The starting design was an antibody Fv modelled against YhcF, an uncharacterized HTH-type transcriptional regulator from Bacillus subtilis, and it sat across several helices and the strand and loops between them.

Target sequence: MDNQFQSSKPIYLQIADQIFYRLVRKELLPGDKLPSVREMAIQTKVNPNTIQRTYSEMERLGIVETRRGQGTFIAEKAEIVDELKDKLTREVLEGFVKQMKELGLTKEEMLEGIKTFTEGG

Starting design: VH: QVQLVQSGAEVKKPGASVKVSCKASGYKFTDYSINWVRQATGQGLEWMGWMHPFKGSKGYAQKFQGRVTMTRNTSISTAYMELSSLRSEDTAVYYCARRPFSFRFAGEEVTEVWGQGTTVTVSS VL: QSVLTQPPSVSAAPGQKVTISCSGSSSNIGYHSVYWYQQLPGTAPKLLIYSSKYRASGIPDRFSGSKSGTSATLGITGLQTGDEADYYCGTRDHSLGGFGVFGGGTKLTVL

The two are predicted to dock like this:
């Protein structure tokens, strides 16, 4: 199945999240160079204009820095990895809580469910 | 309406500690980092550190390592900055500021919200 | 003492244009984006420009920012008496572990 047709989330945000996961997993580091727009478009099989939008939004939010004639780099901010990890974690938990409330679970029932599910780990 | 309200002015003796509170309202407290910045009378701004309320992640400027602690209580949407071993040079207005980004791309307005400031006077 | 150098003061007449410079080094402005703040007397700072060239929400387009090499510039056109304030640049410095640093400030007087 083509992910472009099943997205509940805009493609440019999904590309950004892929970059954030690599930072959290330390596959990318602050200061590392990102692939060019063309290279990233090939790697992700996404329209170059979508990649350009992704990079432009990341630059606007201070996640990357563009260095003239050298490309686009992950910002060297002390907090960047921790903040991106918190962002990703928060989004997963928000989705979980929303779905559990739709099922009618209380806060206590959610906590007990997580405890039971993770006790075998 | 996004707002940060800080605790009142403090007068301290050298060697004491001060703990400044910063209560947030009008937004989801756990979405944004809080910076702490101070300003001595007639002087410029000095960045002290950051704290993200979601897990309590934090980082302190080297100058304040060992003397500053930044914490929060998410149930009352309040951030705290505690500075110990106070000296006269610590006399300043202390600000909390919500950073302009939560790193949610769509729909995010970019504005930085500052508390009104807390004057801390350290005098012999 | 700030590693970012700003002129201590600038002045211009209402309706005129002014620029405020912020000079740094390769470890700060040369590496990182720049933020600009306005501080009216007796108030907290207000973010004007983020990521070197973008206006914060609600900031009129007569405020602009740019960065070149190790320097940044805040531009203000159509000066109003309400623009009289202190203006600070801020950035990160990689020699300080990627933490923030501010310029010493520039007092703008509107004559």
């Amino acid at each position: 199945m083509d992910n472009q047709f099943q997205s509940s989330k805009p493609i440019y945000l999904q590309i950004a999240d892929q970059i954030f996961y690599r930072l959290v997993r330390k596959e990318l580091l602050p200061g590392d160079k990102l692939p060019s727009v063309r290279e990233m478009a090939i790697q992700t099989k996404v329209n170059p204009n979508t990649i350009q939008r992704t990079y432009s939004e990341m630059e606007r939010l201070g996640i990357v820095e563009t260095r003239r004639g050298q490309g686009t780099f992950i910002a060297e901010k002390a907090e960047i990895v921790d903040e991106l990890k918190d962002k990703l974690t928060r989004e997963v938990l928000e989705g979980f809580v929303k779905q559990m409330k739709e099922l009618g679970l209380t806060k206590e029932e959610m906590l007990e469910g997580i405890k039971t599910f993770t006790e075998g780990g | 309406q996004v707002q940060l309200v800080q605790s009142g002015a403090e007068v301290k003796k050298p060697g004491a500690s001060v703990k400044v509170s910063c209560k947030a309202s009008g937004y989801k407290f756990t979405d944004y980092s809080i910076n702490w910045v101070r300003q001595a009378t007639g002087q410029g701004l000095e960045w002290m550190g950051w704290m993200h309320p979601f897990k309590g992640s934090k980082g302190y400027a080297q100058k304040f390592q060992g003397r500053v602690t930044m914490t929060r209580n998410t149930s009352i949407s309040t951030a705290y900055m505690e500075l110990s071993s106070l000296r006269s040079e610590d006399t300043a207005v202390y600000y909390c500021a919500r950073r302009p980004f939560s790193f949610r791309f769509a729909g995010e307005e970019v504005t930085e919200v500052w508390g009104q400031g807390t004057t801390v006077t350290v005098s012999s | 003492q700030s590693v970012l150098t700003q002129p201590p003061s600038v002045s211009a007449a209402p309706g005129q244009k002014v620029t405020i410079s912020c000079s740094g080094s390769s470890s700060n402005i040369g590496y990182h984006s720049v933020y600009w703040y306005q501080q009216l007397p007796g108030t907290a700072p207000k973010l004007l420009i983020y990521s070197s060239k973008y206006r914060a929400s609600g900031i009129p387009d007569r405020f602009s920012g740019s960065k070149s090499g190790t320097s940044a510039t805040l531009g203000i056109t159509g000066l109003q008496t309400g623009d009289e304030a202190d203006y600070y640049c801020g950035t990160r410095d990689h020699s300080l572990g990627g933490f923030g640093v501010f310029g010493g400030g520039t007092k703008l007087t509107v004559l």

Every gain, loss and neutral result described here was computed rather than measured, as were the structures. Binder residues carry HC or LC for the heavy or light chain, while residues without a chain label belong to the target. Numbering is sequential along each chain.

CDR-H3 supplied a hydrophobic center, with HC F105 among L13, A16, F20 and L61, and HC F103 against I63 and L84. Other heavy-chain residues lined the highly charged helix from E79 to E94. The light chain met R60, the strand at E65 and the loop from E76 to A78.

The first variant, LC Y31R in CDR-L1, scored above the start and became the current lead. The tyrosine had rested against R67 and E76. The arginine formed a salt bridge with E76, which may have outweighed the cost of placing a positive charge near R67. Elsewhere, HC K55 gained a salt bridge with D86.

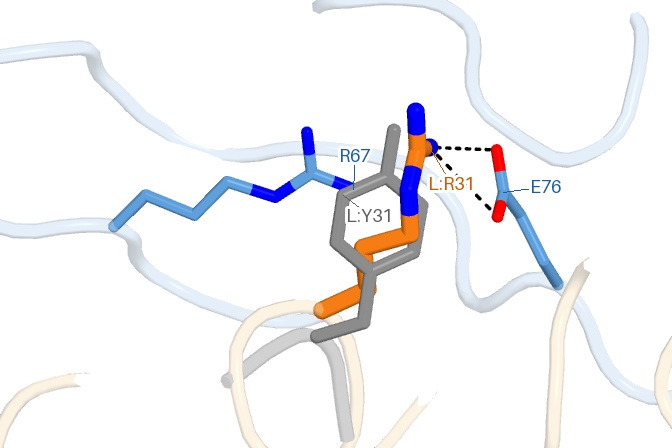
LC Y31R, with the old side chain in gray, the new one in orange and target residues R67 and E76 in blue. Each close-up shows one of several predicted models, with close polar atoms joined by dashes; some don't hold up in repeat predictions, and the text doesn't count them.

HC H52G + LC H32K was predicted to be very damaging. In the current lead, HC H52 in CDR-H2 hydrogen-bonded to D86 and R90, whereas glycine only grazed D86. The CDR-L1 lysine kept the histidine's packing against E76 and added a salt bridge and a hydrogen bond to its backbone. Losing the heavy-chain side chain seems the likelier cause, although neither change was tried alone.

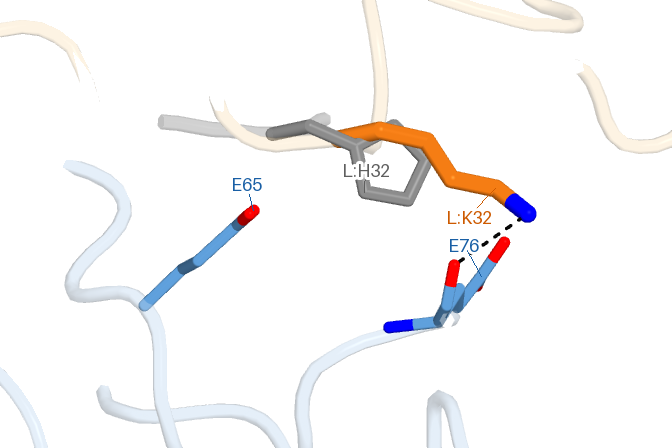
LC H32K beside target residues E65 and E76.

For HC S57K, in CDR-H2, the predicted effect was negative. The serine had lain against D82, and the lysine formed a salt bridge with it. However, HC W50 lost its packing against E79 and D82, and HC S33 lost its hydrogen bond to E83. In this setting, the new charge pair apparently did not repay the disturbance around it.

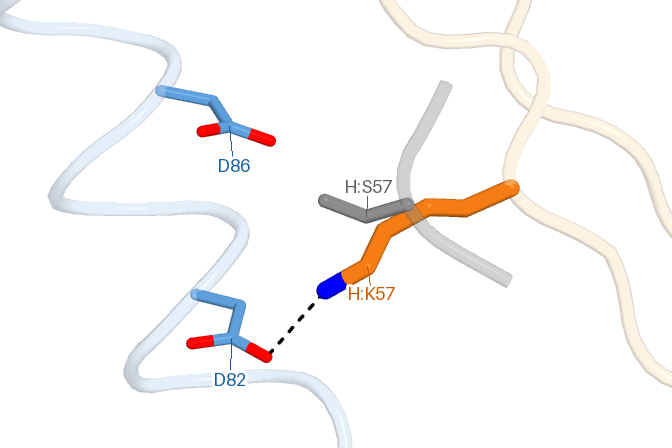
HC S57K with target residues D82 and D86.

HC H52R + LC F99Y was predicted to be tolerated, without displacing the current lead. The arginine replaced the histidine's hydrogen bonds with a salt bridge to D86, while the CDR-L3 tyrosine gave up the phenylalanine's contact with A78. A gain may have offset a loss, or both changes may have mattered little.

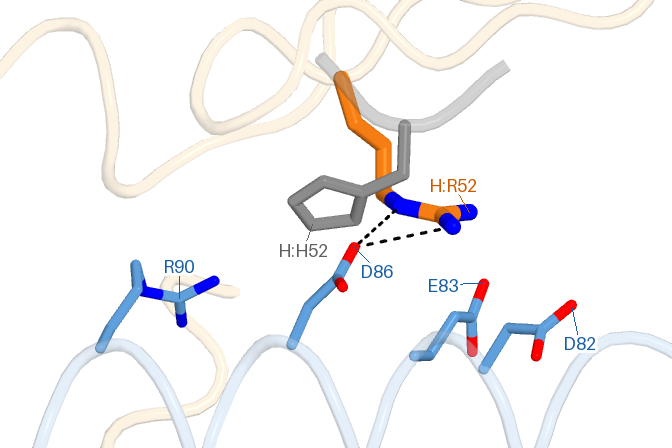
HC H52R facing target residues D82, E83, D86 and R90.

HC F105N + LC Y50D scored far below the current lead. The phenylalanine had filled the hydrophobic patch around L13, F20 and L61, and the framework tyrosine had both packed against R60 and hydrogen-bonded to it. The variant could not be placed reliably on the target, so its contacts are unknown. Exchanging these rings for small polar groups plausibly removed important anchors, but their shares could not be separated here.

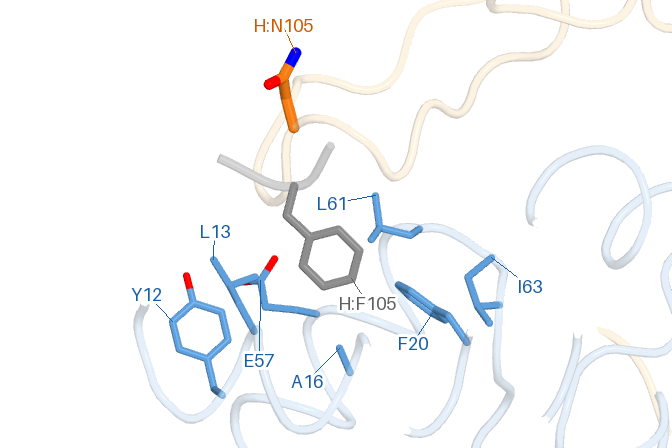
HC F105N and the target patch including L13, A16, F20 and L61.

HC T30I, in CDR-H1, scored about level with the current lead. The threonine had only brushed R90, and the larger isoleucine settled against it, while HC K28 lost its salt bridge with E94. Extra packing at this position seemed to bring no net benefit, and the change was not kept.

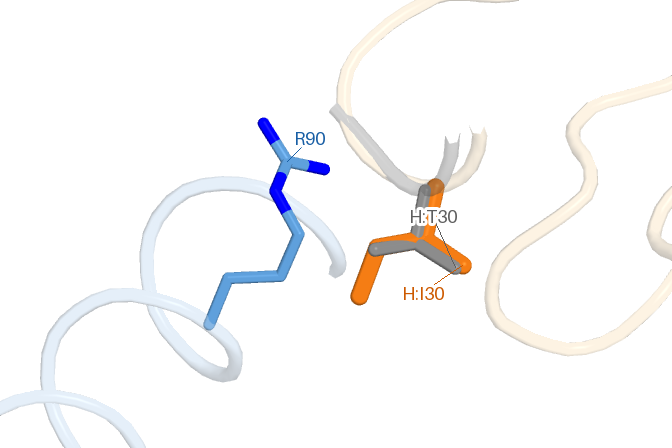
HC T30I next to target residue R90.

HC R99F + LC H94S was computed to be strongly unfavorable. The arginine at the base of CDR-H3 had formed salt bridges with E79 and E83, and phenylalanine found no lasting contact. In CDR-L3, serine preserved the histidine's hydrogen bond to E76. This suggests that the main cost was taking a positive charge away from an acidic stretch of helix.

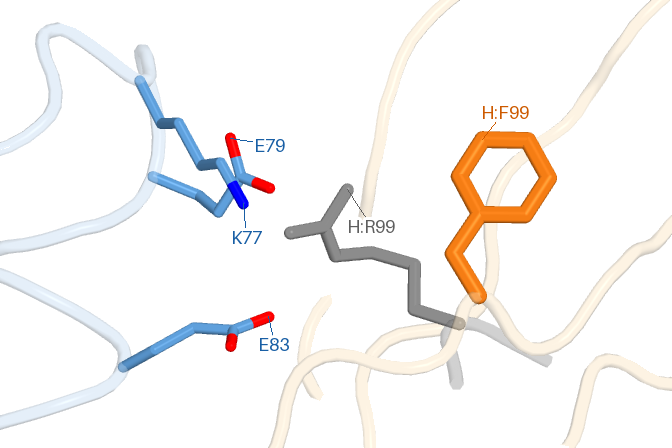
HC R99F with target residues K77, E79 and E83.

LC H32N + LC R92Y was predicted to be advantageous, and both changes joined the current lead. The asparagine still lay against E76 and added a hydrogen bond to its backbone. In CDR-L3, tyrosine kept the arginine's packing against K77 and exchanged a salt bridge with E79 for a hydrogen bond. A neutral donor may suit a spot flanked by opposite charges, though the credit belongs to the pair. LC K67 also gained a salt bridge with E65.

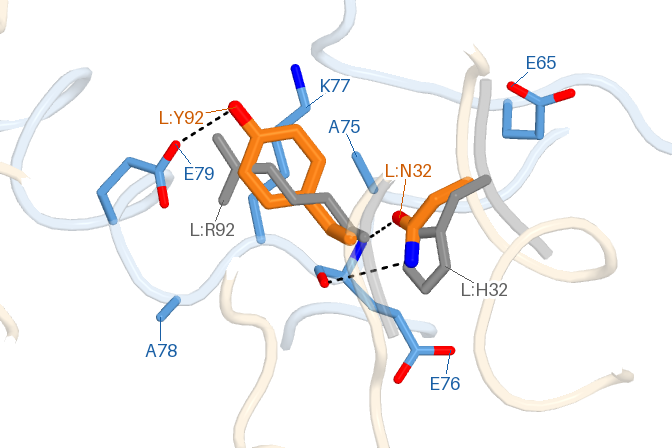
LC H32N + LC R92Y with target residues E65 and A75 through E79.

The predicted effect of HC S57K + LC H94S was neutral, and neither change was kept. The lysine again paired with D82. The light-chain serine stayed against E76 but lacked the histidine's hydrogen bond, and LC R31 lost its salt bridge there. HC S57K had scored below an earlier lead when tried alone, so either the new background or the accompanying change could account for the difference.

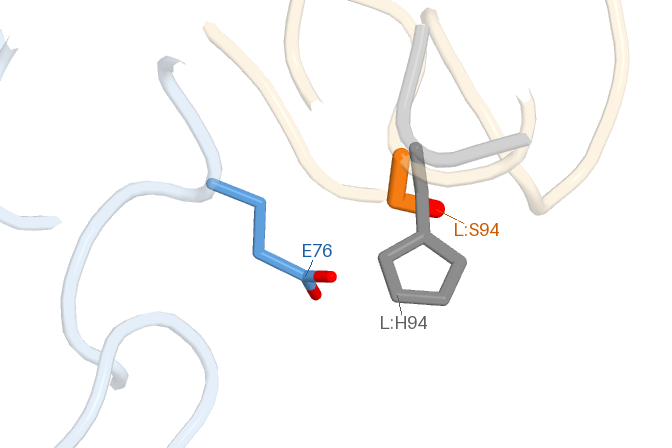
LC H94S beside target residue E76.

LC Y50D on its own was expected to hurt severely. The tyrosine's hydrogen bond and packing with R60 disappeared, and the aspartate made no stable contact. An acid near an arginine looks attractive on paper, but aspartate was probably too short to reach and offered no flat ring for R60 to lie against. This change alone was enough for a large drop, which leaves the separate cost of HC F105N unknown.

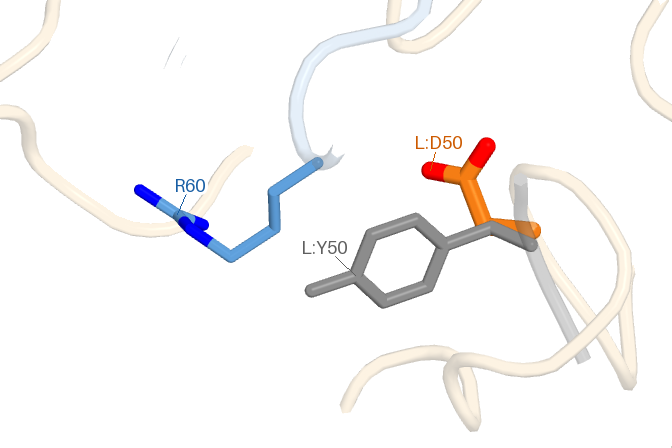
LC Y50D with target residue R60.

HC R99K was computed to be favorable and was carried into the current lead. Lysine retained the salt bridges with E79 and E83, though not the arginine's packing against E79. Elsewhere, HC H52 gained packing against D86, and HC F105 against E57 and M58. Read alongside the phenylalanine variant, this suggests that the position favors a positive charge, and that a slimmer side chain may let the surrounding loops sit more closely.

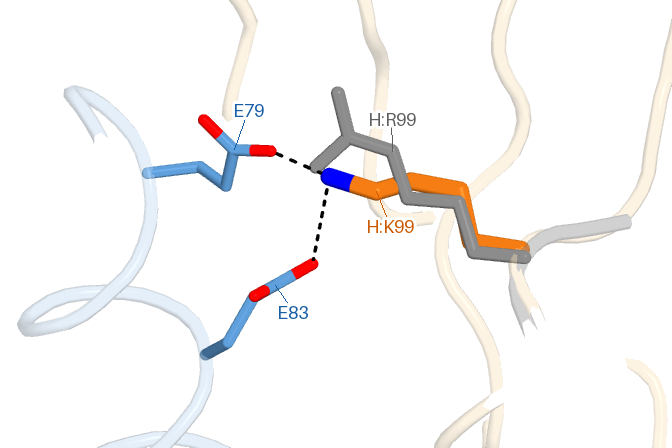
HC R99K facing target residues E79 and E83.

HC F103I + HC R104N, both in CDR-H3, scored about the same as the current lead and was set aside. Isoleucine held on to E83, L84 and K87 but did not reach I63 and I80 as the ring had. Asparagine gave up the arginine's salt bridge with E94, while replacing a like-charge approach to R90 with a hydrogen bond.

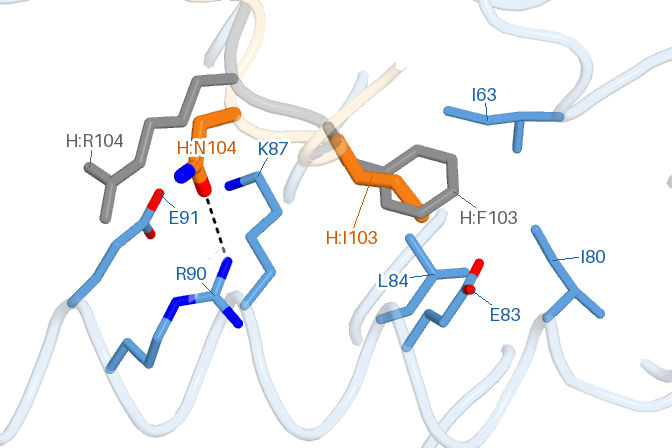
HC F103I + HC R104N among target residues including I63, I80, L84, K87 and R90.

Taken alone, HC R104N was predicted to be tolerated, with no gain to carry forward. This time the asparagine had no persistent partner on the target. The arginine had been attracted to E94 but also lay close to R90, so its net contribution may have been small.

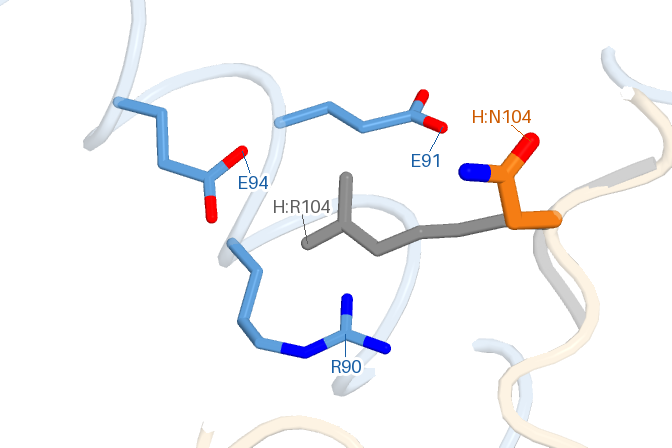
HC R104N with target residues R90, E91 and E94.

HC F103I by itself was expected neither to help nor to hurt, and the current lead stood. Contacts with I63 and I80 were again lost, while those with E83, L84 and K87 remained. A smaller hydrophobic side chain appeared sufficient. The single changes also indicated that the neutral result of the pair had not concealed large opposing effects.

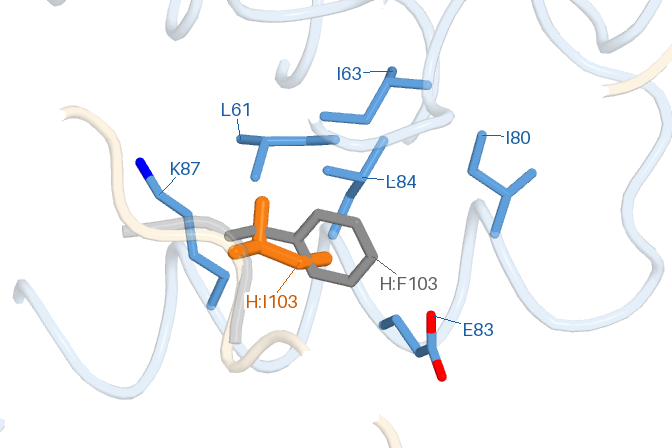
HC F103I with target residues L61, I63, I80, E83, L84 and K87.

LC S33Y, in CDR-L1, scored below the current lead. The serine had hydrogen-bonded to E65 through both backbone and side chain. Tyrosine lost those bonds, spread over E59, G62, V64 and E65, and hydrogen-bonded to E59 and the V64 backbone. Meanwhile, LC N32 and LC H94 lost their packing against E76. The bulky ring touched more of the target but probably disturbed the close fit that serine allowed.

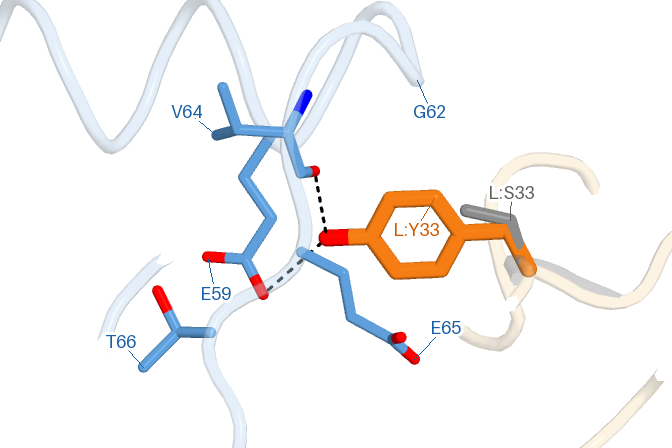
LC S33Y beside target residues E59, G62, V64, E65 and T66.

For LC Y35D, also in CDR-L1, the computed effect was neutral, and the change was not adopted. The tyrosine had hydrogen-bonded to K77, whereas aspartate formed no steady contact, despite its complementary charge. That hydrogen bond seemed dispensable, so the same substitution can carry very different costs at different positions.

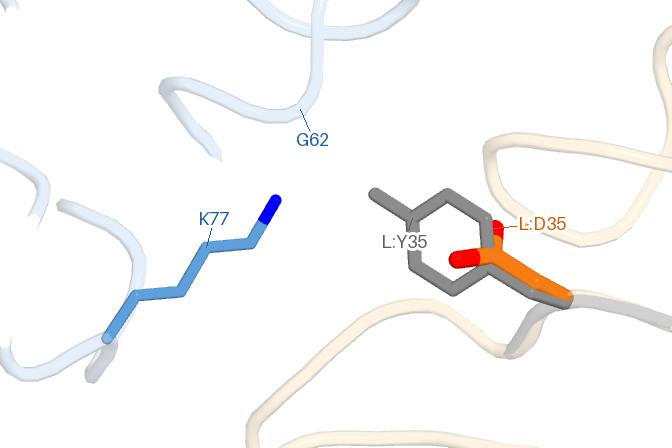
LC Y35D with target residues G62 and K77.

LC Y92D + LC G98I, both in CDR-L3, was predicted to be highly damaging. Aspartate formed a salt bridge with K77, but it lost the tyrosine's packing and put a negative charge beside E79, formerly a hydrogen-bond partner. Isoleucine lost the backbone-to-backbone hydrogen bond that glycine had made with A78, perhaps because a branched residue could not adopt the same conformation. Either change, or both, could have caused the drop.

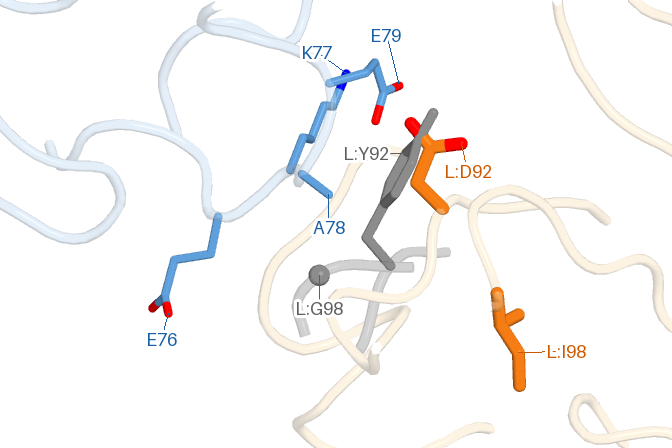
LC Y92D + LC G98I along target residues E76, K77, A78 and E79.

The best design overall was the start with HC R99K + LC Y31R + LC H32N + LC R92Y. It scored far above the starting design, and its interface was predicted with confidence.

Final design: VH: QVQLVQSGAEVKKPGASVKVSCKASGYKFTDYSINWVRQATGQGLEWMGWMHPFKGSKGYAQKFQGRVTMTRNTSISTAYMELSSLRSEDTAVYYCARKPFSFRFAGEEVTEVWGQGTTVTVSS VL: QSVLTQPPSVSAAPGQKVTISCSGSSSNIGRNSVYWYQQLPGTAPKLLIYSSKYRASGIPDRFSGSKSGTSATLGITGLQTGDEADYYCGTYDHSLGGFGVFGGGTKLTVL

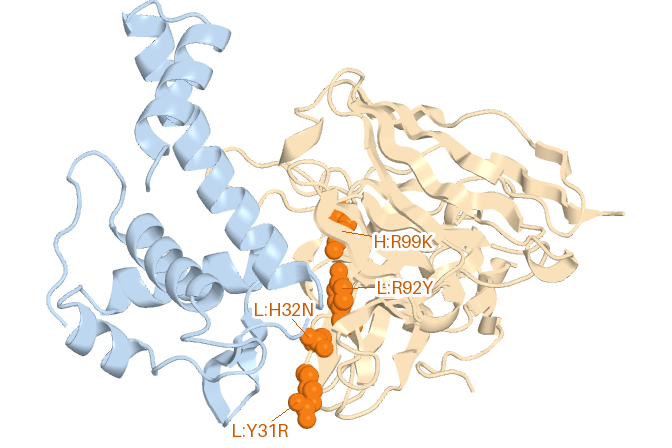
The final complex, with the target in pale blue, the binder in pale orange and the side chains that differ from the start as orange spheres.

Taken together, the predictions favored a binder that meets the target's acidic helix with a positive charge at HC 99, where lysine ranked above arginine, and with a polar side chain long enough to reach D86 at HC 52. At R60 they favored the ring and hydroxyl of LC Y50, the clearest anchor isolated by a single change. Along the strand and loop from E65 to E79, they favored arginine at LC 31, a small hydrogen-bonding residue at LC 33, and the neutral pair LC N32 and LC Y92. HC F105 in the hydrophobic patch and LC G98 against the A78 backbone also appear worth preserving, although each was changed only alongside another residue. HC 30, HC 103, HC 104 and LC 35 accepted the substitutions tried.

The predictions argued against short acids in place of the tyrosines at LC 50 and probably LC 92, and against bulk at LC 33. On the evidence of paired changes, they also disfavored removing the charge at HC 99 or the side chain at HC 52. A new salt bridge or a broader contact was no guarantee of better predicted binding, particularly when neighboring residues lost their own hold on the target.